Mutating an antibody Fv against a glutaredoxin-like protein

The target is a glutaredoxin-like protein from Chloroflexota: MSSDQINMYGTTWCGDCARSKRLLERLGVPYDWHNIEQDEKARAYVIEVNHGNRSVPTIVFPDGSVLVEPSDAELEKMVRAAGLK

The starting Fv, with VH and VL each numbered sequentially: VH: QVQLQESGPGLVKPSETLSLTCTVSGFSVSSYRLHWVRQAPGKGLEWLGVIYHSGGTNYNTPFTSRLTISVDTSKNQFSLKLSSVTAADTAVYYCARFDKGVLDHWGQGTLVTVSS VL: EIVLTQSPDFQSVTPKEKVTITCRASQSVYKFLHWYQQKPDQSPKLLIKHTSESVSGIPSRFSGSGSGTDFTLTINSLEAEDAATYYCQQSFDYPYTFGQGTKLEIK

Modelled complex:
């Protein structure tokens, strides 16, 4: 769950996941990627946080804050608020 | 069996609000992203918008001031309202389910004509 | 907004021939490009997802290729039932967009 980096949970078929990855990469913000189709613990976590749904991307910040299916504007705002850029 | 079916008035007067409902079966509207797409007669497909699991929405730029997509989980339906319509809004309107990155199931479409 | 430009707009083809339809994106959509078939008076039907992935129930003569900005739908041995309009669609960035369509007719 927690770390000193952003943890992004998603799938390889998810265009929104790819877009959020590219935003973090453009901002130079490191993150750990978790493919919920290959990682049972990551999948269980996403389902729990999203009340039964496999909503992706699910993005977890070091302070435990969670964004689900965010726009690029929302993600960048949270990254800056968290002091990660 | 996954099915989607559009319903609503086929004729709408200019300046009024176009209102459509998509009734679904074989899945819950709360479990998938849901999209609206339209097609003017003889023209191509135009994406209108999506509603997410969270209830958030994203609308195509020309429609941001006029379009509302909403969901009614108790009826297993989602809907489209397009205000201030003109003849340019005459089209076949499709609802569609988004699963695993694609629009995998579509309704049959319903023609809405905007005419005085 | 990501513009998808298909080529050609229209093609009249002979059965059994190989047909290719191209889709060019105005910026990279990576692999998030999909193909739909629409026959007259019908809703669109998904043919190929994520550039090249097969879809259950779709004949194997349909295949997709490409990446980034340049994509191709191939029909390896055209059947009469393949007369339709074909659309590419990207799901990388909002608004989602479709190509203008390519209409195939049988000679």
């Amino acid at each position: 769950m927690s770390s000193d980096q952003i943890n992004m949970y998603g799938t390889t078929w998810c265009g929104d996941c790819a877009r959020s990855k590219r935003l973090l990469e453009r901002l130079g913000v490191p993150y750990d990627w978790h493919n919920i189709e290959q990682d049972e613990k990551a999948r269980a976590y996403v389902i729990e946080v999203n009340h039964g749904n496999r909503s992706v991307p699910t993005i977890v910040f070091p302070d435990g804050s969670v964004l689900v299916e965010p726009s690029d504007a929302e993600l960048e705002k949270m990254v800056r608020a968290a002091g990660l850029k | 069996q996954v099915q989607l079916q559009e319903s609503g008035p086929g004729l709408v007067k200019p300046s009024e609000t176009l209102s459509l409902t998509c009734t679904v079966s074989g899945f819950s509207v709360s479990s998938y992203r849901l999209h609206w797409v339209r097609q003017a007669p003889g023209k191509g497909l135009e994406w209108l918008g999506v509603i997410y699991h969270s209830g958030g929405t994203n609308y195509n730029t020309p429609f941001t001031s006029r379009l509302t997509i909403s969901v009614d989980t108790s009826k297993n339906q989602f809907s489209l309202k397009l205000s201030s319509v003109t003849a340019a809004d005459t089209a076949v309107y499709y609802c569609a389910r988004f699963d695993k990155g694609v629009l995998d199931h579509w309704g049959q479409g319903t023609l809405v004509t905007v005419s005085s | 907004e990501i513009v998808l430009t298909q080529s050609p707009d229209f093609q009249s083809v002979t059965p059994k021939e190989k047909v290719t339809i191209t889709c060019r994106a105005s910026q990279s959509v990576y692999k998030f490009l999909h193909w739909y078939q629409q026959k007259p008076d019908q809703s669109p039907k998904l043919l190929i997802k994520h550039t090249s992935e097969s879809v259950s129930g779709i004949p194997s003569r349909f295949s997709g290729s490409g990446s980034g900005t340049d994509f191709t739908l191939t029909i390896n041995s055209l059947e009469a039932e393949d007369a339709a309009t074909y659309y590419c669609q990207q799901s990388f960035d909002y608004p989602y967009t479709f190509g203008q369509g390519t209409k195939l007719e049988i000679k």

All structures here are generated by a model, and the effects on binding are predicted from them, not measured.

1. The first candidate has leucine in place of VL Phe32, and it is predicted to bind much more weakly than the starting design. The phenylalanine ring lies against target Trp13, Cys14, Gly15 and Ala18, where a loop runs into a helix. With leucine, the model cannot place the antibody reliably. Leucine is also hydrophobic, so the ring's size and flat shape are probably what suit this surface. The starting design remains the current lead.

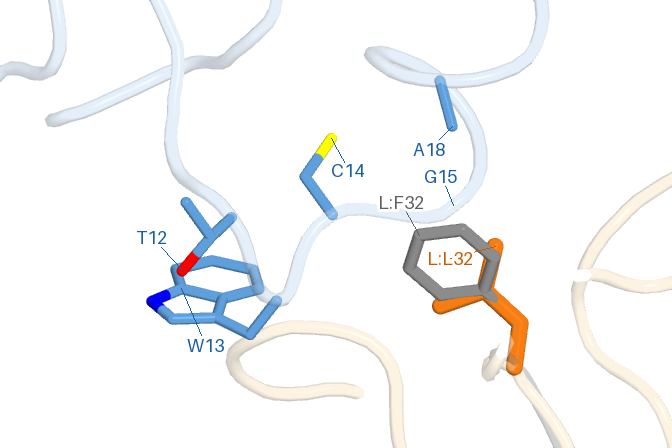
Leucine in place of VL Phe32, overlaid on the earlier pose by target Thr12, Trp13, Cys14, Gly15 and Ala18, with the old side chain gray, the new one orange and target residues blue. These views use one predicted model apiece and draw its polar contacts as dashes; the text counts only contacts that most of the models share.

2. Arginine in place of VH Lys100 gives a poorer predicted binder. The lysine, in CDR-H3, rests against target Trp13, whereas the arginine candidate has no dependable pose from which to read contacts. Both residues are long and positive, so keeping those properties does not seem to be enough. The mutation is dropped.

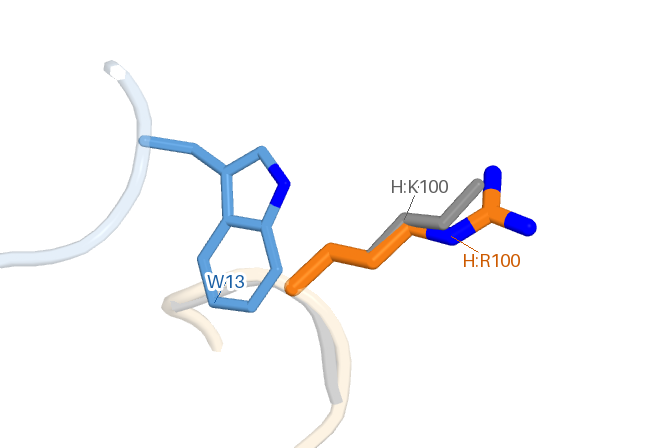
Arginine in place of VH Lys100, beside target Trp13.

3. With glutamate in place of VH Lys100, the modelled interaction gets stronger. Glutamate leans on target Trp13 just as lysine does, and both have methylene groups that can lie along an indole ring. The reversed charge may suit the surroundings better, but no new salt bridge or hydrogen bond appears to explain the gain. This candidate becomes the current lead.

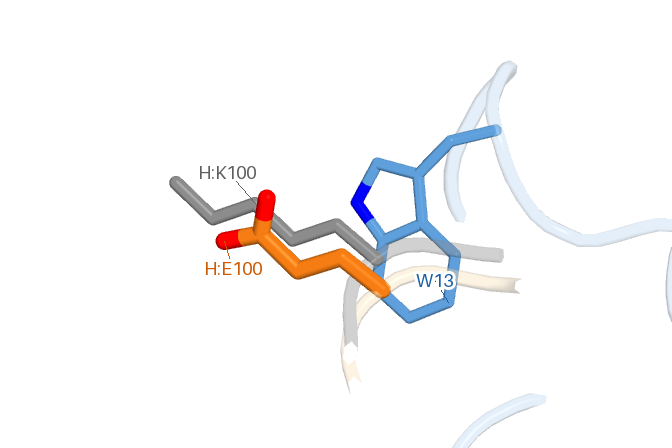
Glutamate in place of VH Lys100, beside target Trp13.

4. This candidate combines lysine in place of VH Tyr52 with tyrosine in place of VH His53, and it is predicted to bind about as tightly as the current lead. Both positions are in CDR-H2. Lysine keeps the old contact with target Glu69 and adds a hydrogen bond to its backbone. The new tyrosine still touches target Asn53 and Ser55, but lacks the histidine's hydrogen bonds to target Ser55 and Glu69. A gain and a loss may be cancelling, though this pair alone cannot show it. The current lead stays.

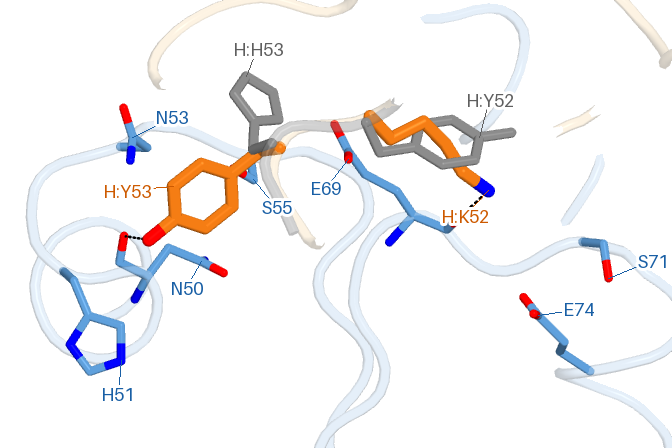
Lysine in place of VH Tyr52 and tyrosine in place of VH His53, with target residues including Asn53, Ser55 and Glu69.

5. Histidine in place of VH Arg33 makes the antibody far less likely to bind, by the model. This CDR-H1 arginine forms salt bridges with target Asp16 and Glu69 and a hydrogen bond to the backbone of target Val56. Histidine is shorter and mostly uncharged at neutral pH, so it probably cannot span those acidic groups. No convincing complex emerges, and the arginine is kept.

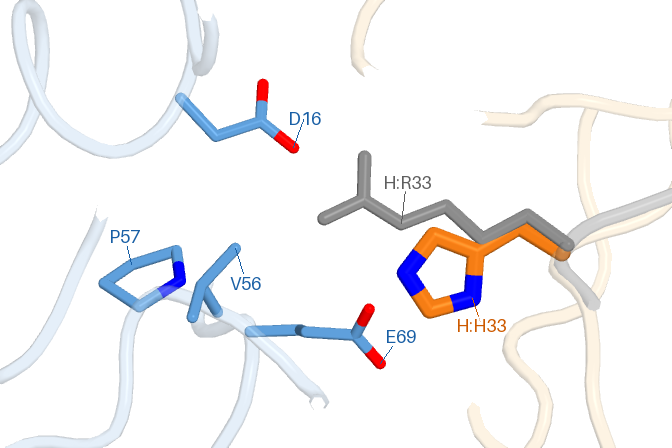
Histidine in place of VH Arg33, overlaid on the earlier pose with target Asp16, Val56, Pro57 and Glu69.

6. Valine in place of VH Tyr52 comes with glutamate in place of VL Phe92, and the modelled interaction gets much weaker. In the current lead, the tyrosine sits against target Glu69, while the CDR-L3 phenylalanine covers target Ala18 and Arg19. The candidate's pose is too uncertain to interpret. Loss of aromatic surface is a plausible cause, but the cost cannot be divided between the mutations. Neither is retained.

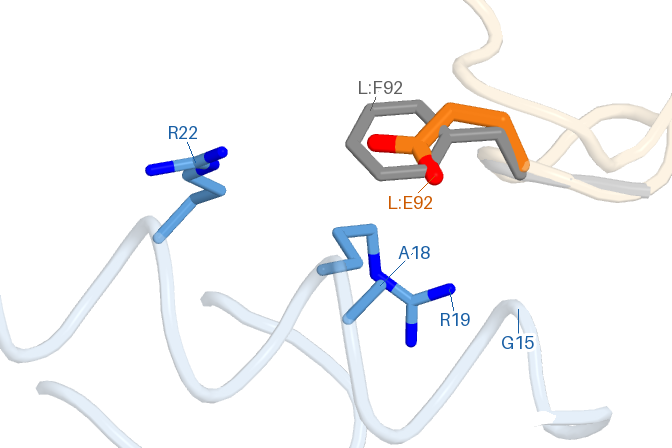
Glutamate in place of VL Phe92, overlaid on the earlier pose with target Gly15, Ala18, Arg19 and Arg22.

7. A candidate with serine in place of VL Tyr30 and arginine in place of VL Asp93 is a far poorer predicted binder. The tyrosine lies against target Arg22 and hydrogen-bonds to it. The aspartate makes a salt bridge with target Arg19, although it is also near the like-charged target Asp72. The model finds no trustworthy arrangement for the new pair. Serine may be too short to reach, and arginine may be repelled by target Arg19, but neither effect is isolated. The current lead is unchanged.

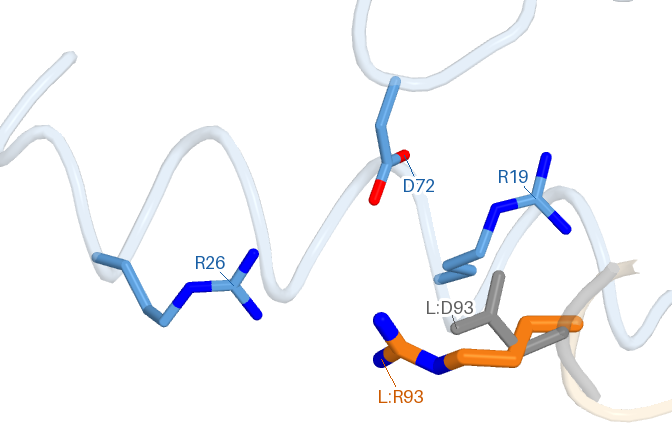
Arginine in place of VL Asp93, overlaid on the earlier pose with target Arg19, Arg26 and Asp72.

8. With phenylalanine in place of VH Arg33, the antibody is predicted to bind far more weakly. As with histidine, its position on the target becomes uncertain. A phenyl ring offers bulk, but no charge for target Asp16 and Glu69 and no hydrogen bond donor for the backbone of target Val56. Taken together, these replacements suggest that the site needs arginine's charge and reach, and arginine stays.

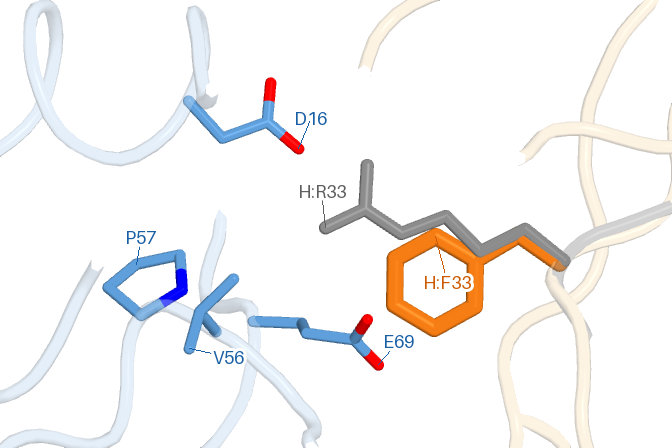
Phenylalanine in place of VH Arg33, overlaid on the earlier pose with target Asp16, Val56, Pro57 and Glu69.

9. Pairing arginine in place of VH Glu100 with tyrosine in place of VL Phe92 weakens the modelled interaction. Arginine still meets target Trp13. Tyrosine, like phenylalanine, rests on target Ala18 and Arg19 and hydrogen-bonds to the latter through its own backbone. These unchanged contacts do not explain the decline. It fits the earlier preference for glutamate over a positive residue at VH 100, but the added hydroxyl at VL 92 could also contribute. Both mutations are discarded.

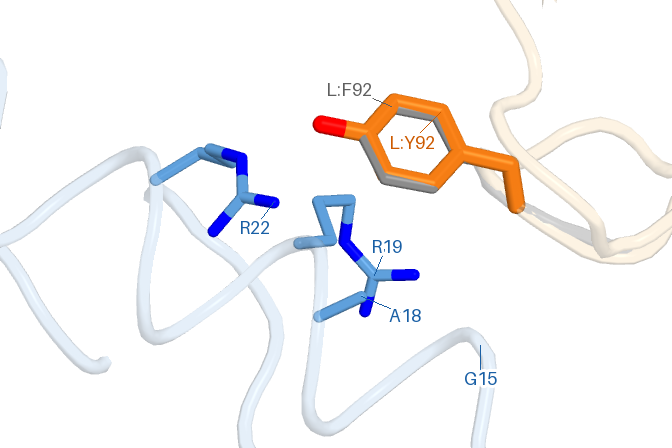
Tyrosine in place of VL Phe92, with target Gly15, Ala18, Arg19 and Arg22.

10. Valine in place of VL Phe92 leaves the antibody much less likely to bind, by the model. The ring that covers target Ala18 and Arg19 is gone, and no reliable pose is found. Because this mutation comes alone, it shows that a hydrophobic residue is not sufficient here. The short, branched valine probably cannot spread across the helix as phenylalanine does. The current lead keeps its ring.

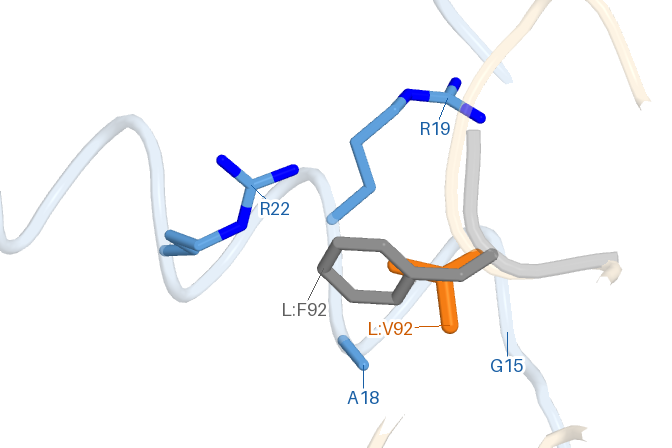
Valine in place of VL Phe92, with target Gly15, Ala18, Arg19 and Arg22.

11. Serine in place of VH Glu100 yields a poorer predicted binder. Glutamate reaches target Trp13, but serine makes no consistent contact with the target, and the antibody settles in a different pose. Side-chain length may therefore matter here along with charge, although serine changes both at once. Glutamate is retained.

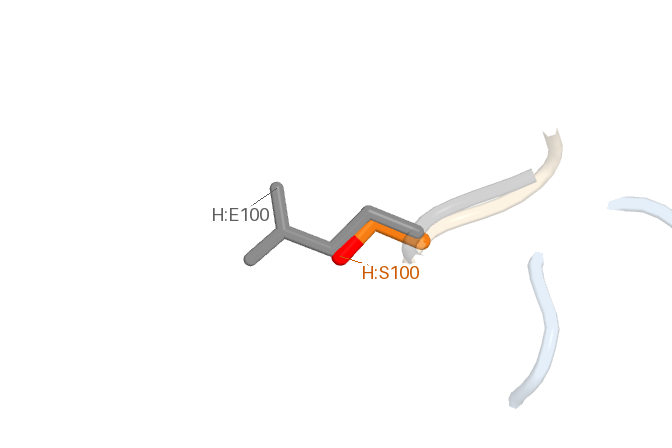
Serine in place of VH Glu100, with the previous antibody overlaid on the new pose and no target residue near enough to draw.

12. With glycine in place of VL Ser91, predicted binding is essentially unchanged. This CDR-L3 serine only grazes target Gly15 and Asp16, and glycine keeps a faint contact with target Gly15. The serine hydroxyl appears to add little, as is common for a group so loosely engaged with its partner. The mutation is not carried forward.

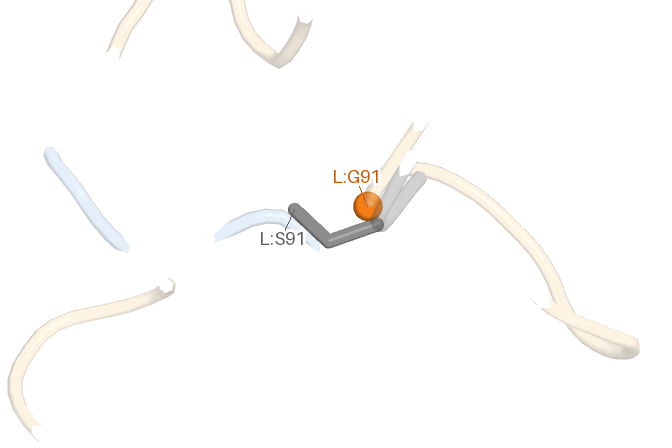
Glycine in place of VL Ser91, with no target residue near enough to draw.

13. Lysine in place of VH Tyr52, now on its own, gives a candidate that is predicted to bind more tightly. Lysine preserves the contact with target Glu69 and adds a hydrogen bond to its backbone. A positive charge may also suit this acidic neighbor, although no salt bridge is seen. Candidate 4 differs from this one only by its tyrosine at VH 53, so that mutation appears to cancel the benefit, probably by removing the histidine's hydrogen bonds. VH Lys52 joins VH Glu100 in the current lead.

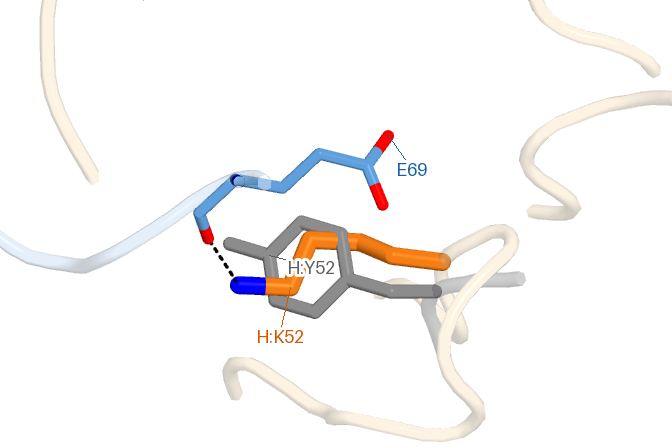
Lysine in place of VH Tyr52, beside target Glu69.

14. The candidate with tryptophan in place of VL Phe92 is a much poorer predicted binder. Tryptophan keeps the contacts with target Ala18 and Arg19, including the backbone hydrogen bond, and extends to target Arg22. Nothing in those contacts accounts for the loss, though the larger ring may fit awkwardly against the helix. Touching more of the target does not guarantee a better prediction, and phenylalanine stays.

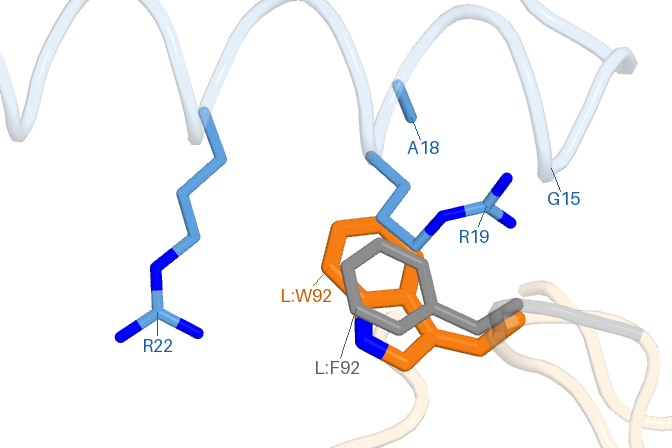
Tryptophan in place of VL Phe92, with target Gly15, Ala18, Arg19 and Arg22.

15. Threonine in place of VL Lys31, together with lysine in place of VL Ser91, makes the modelled interaction weaker. VL Lys31 hydrogen-bonds to the backbone of target Thr12, whereas the shorter threonine finds no lasting partner. The new lysine at VL 91 only brushes target Gly15. Elsewhere, VL His50 loses its hydrogen bond to the backbone of target Trp13. A looser hold on this target loop could explain the result, with either mutation contributing. The pair is set aside.

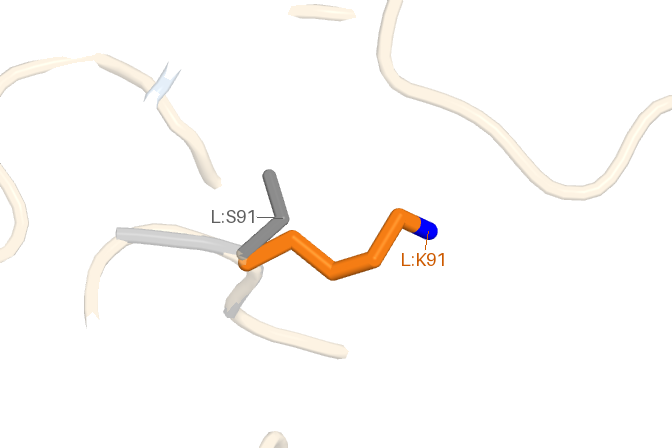
Lysine in place of VL Ser91, with no target residue near enough to draw.

16. With glutamate in place of VL Tyr30 and methionine in place of VL Ser91, the antibody is more likely to bind, by the model. The CDR-L1 glutamate still lies against target Arg22, and a salt bridge replaces the tyrosine's hydrogen bond. Methionine, like serine, only skims target Gly15 and Asp16. Meanwhile, VH Phe98 comes to rest on target Trp13, and VL Tyr94 loses a hydrogen bond to target Asp16. The new charge pair and the added packing are both plausible reasons for the gain, so neither mutation can take the credit alone. Both enter the current lead.

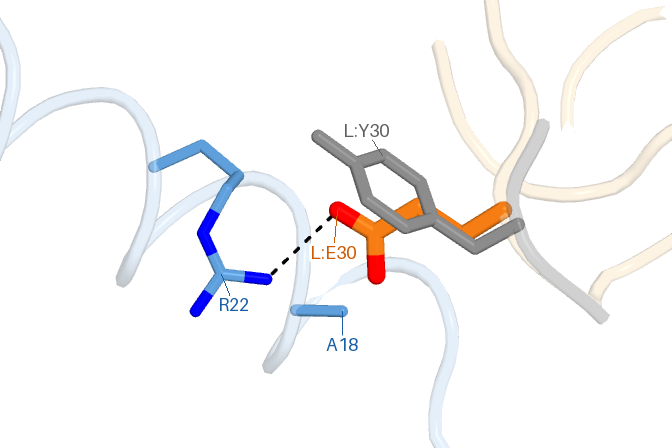
Glutamate in place of VL Tyr30, with target Ala18 and Arg22.

17. Tryptophan in place of VH Gly101 produces a candidate that is predicted to bind more weakly. The CDR-H3 glycine hardly reaches target Trp13, while tryptophan spreads over target Trp13, Cys14, Gly15, Asp16 and Val56, and VL Tyr94 regains its hydrogen bond to target Asp16. However, VH Phe98 no longer rests on target Trp13, and VL His50 loses its hydrogen bond to that residue's backbone. The bulky ring may displace interactions worth more than those it adds. Glycine is kept.

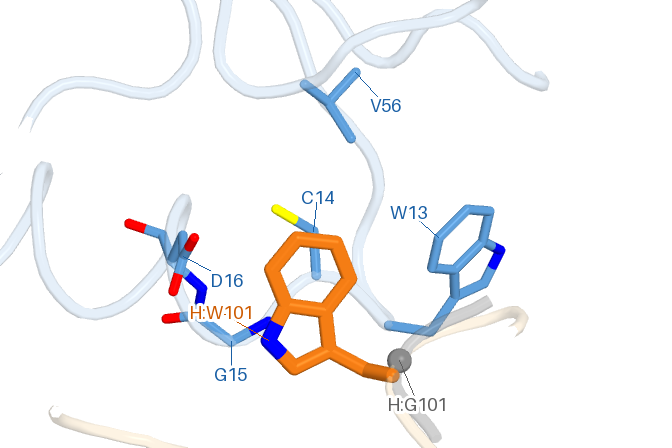
Tryptophan in place of VH Gly101, with target Trp13, Cys14, Gly15, Asp16 and Val56.

The best design overall is candidate 16: VH: QVQLQESGPGLVKPSETLSLTCTVSGFSVSSYRLHWVRQAPGKGLEWLGVIKHSGGTNYNTPFTSRLTISVDTSKNQFSLKLSSVTAADTAVYYCARFDEGVLDHWGQGTLVTVSS VL: EIVLTQSPDFQSVTPKEKVTITCRASQSVEKFLHWYQQKPDQSPKLLIKHTSESVSGIPSRFSGSGSGTDFTLTINSLEAEDAATYYCQQMFDYPYTFGQGTKLEIK

It carries lysine in place of VH Tyr52, glutamate in place of VH Lys100, glutamate in place of VL Tyr30 and methionine in place of VL Ser91. It is a far better predicted binder than the starting design, and its interface is modelled with confidence.

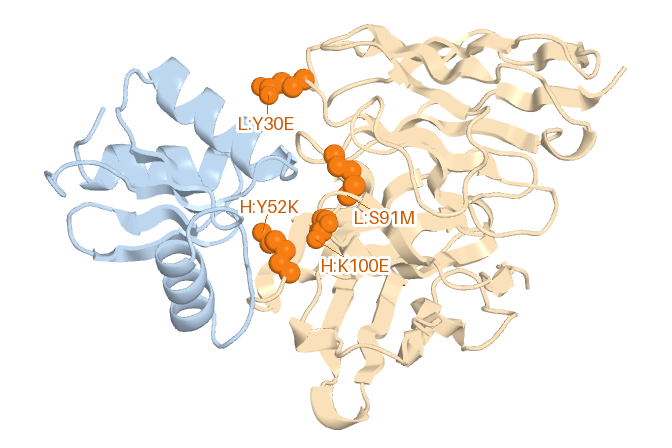
The whole final complex, with the target pale blue, the antibody pale orange and the side chains that differ from the start shown as orange spheres.

The predictions favor a binder that matches the target's charges patch by patch. On the acidic side, VH Arg33 bridges target Asp16 and Glu69, VH Lys52 hydrogen-bonds to the backbone of target Glu69, and VH His53 hydrogen-bonds to target Ser55 and Glu69. On the basic side, VL Asp93 and VL Glu30 pair with target Arg19 and Arg22 respectively, although neither position is tested alone.

Around target Trp13 and the adjoining helix, the predictions favor side chains of closely matched size. Phenylalanine is preferred at VL 32 and VL 92, and glutamate at VH 100. Glycine at VH 101 appears to leave room for VH Phe98 to meet target Trp13, while VL Lys31 and VL His50 hold the backbone of that target loop. VL 91 is more permissive, accepting glycine or, alongside VL Glu30, methionine.

By the same predictions, the changes to avoid are a ring in place of VH Arg33, a smaller aliphatic residue at VL 32 or VL 92, and a positive or very short residue at VH 100. Tryptophan at VL 92 or VH 101 is also disfavored, since it touches more of the target yet weakens the modelled interaction.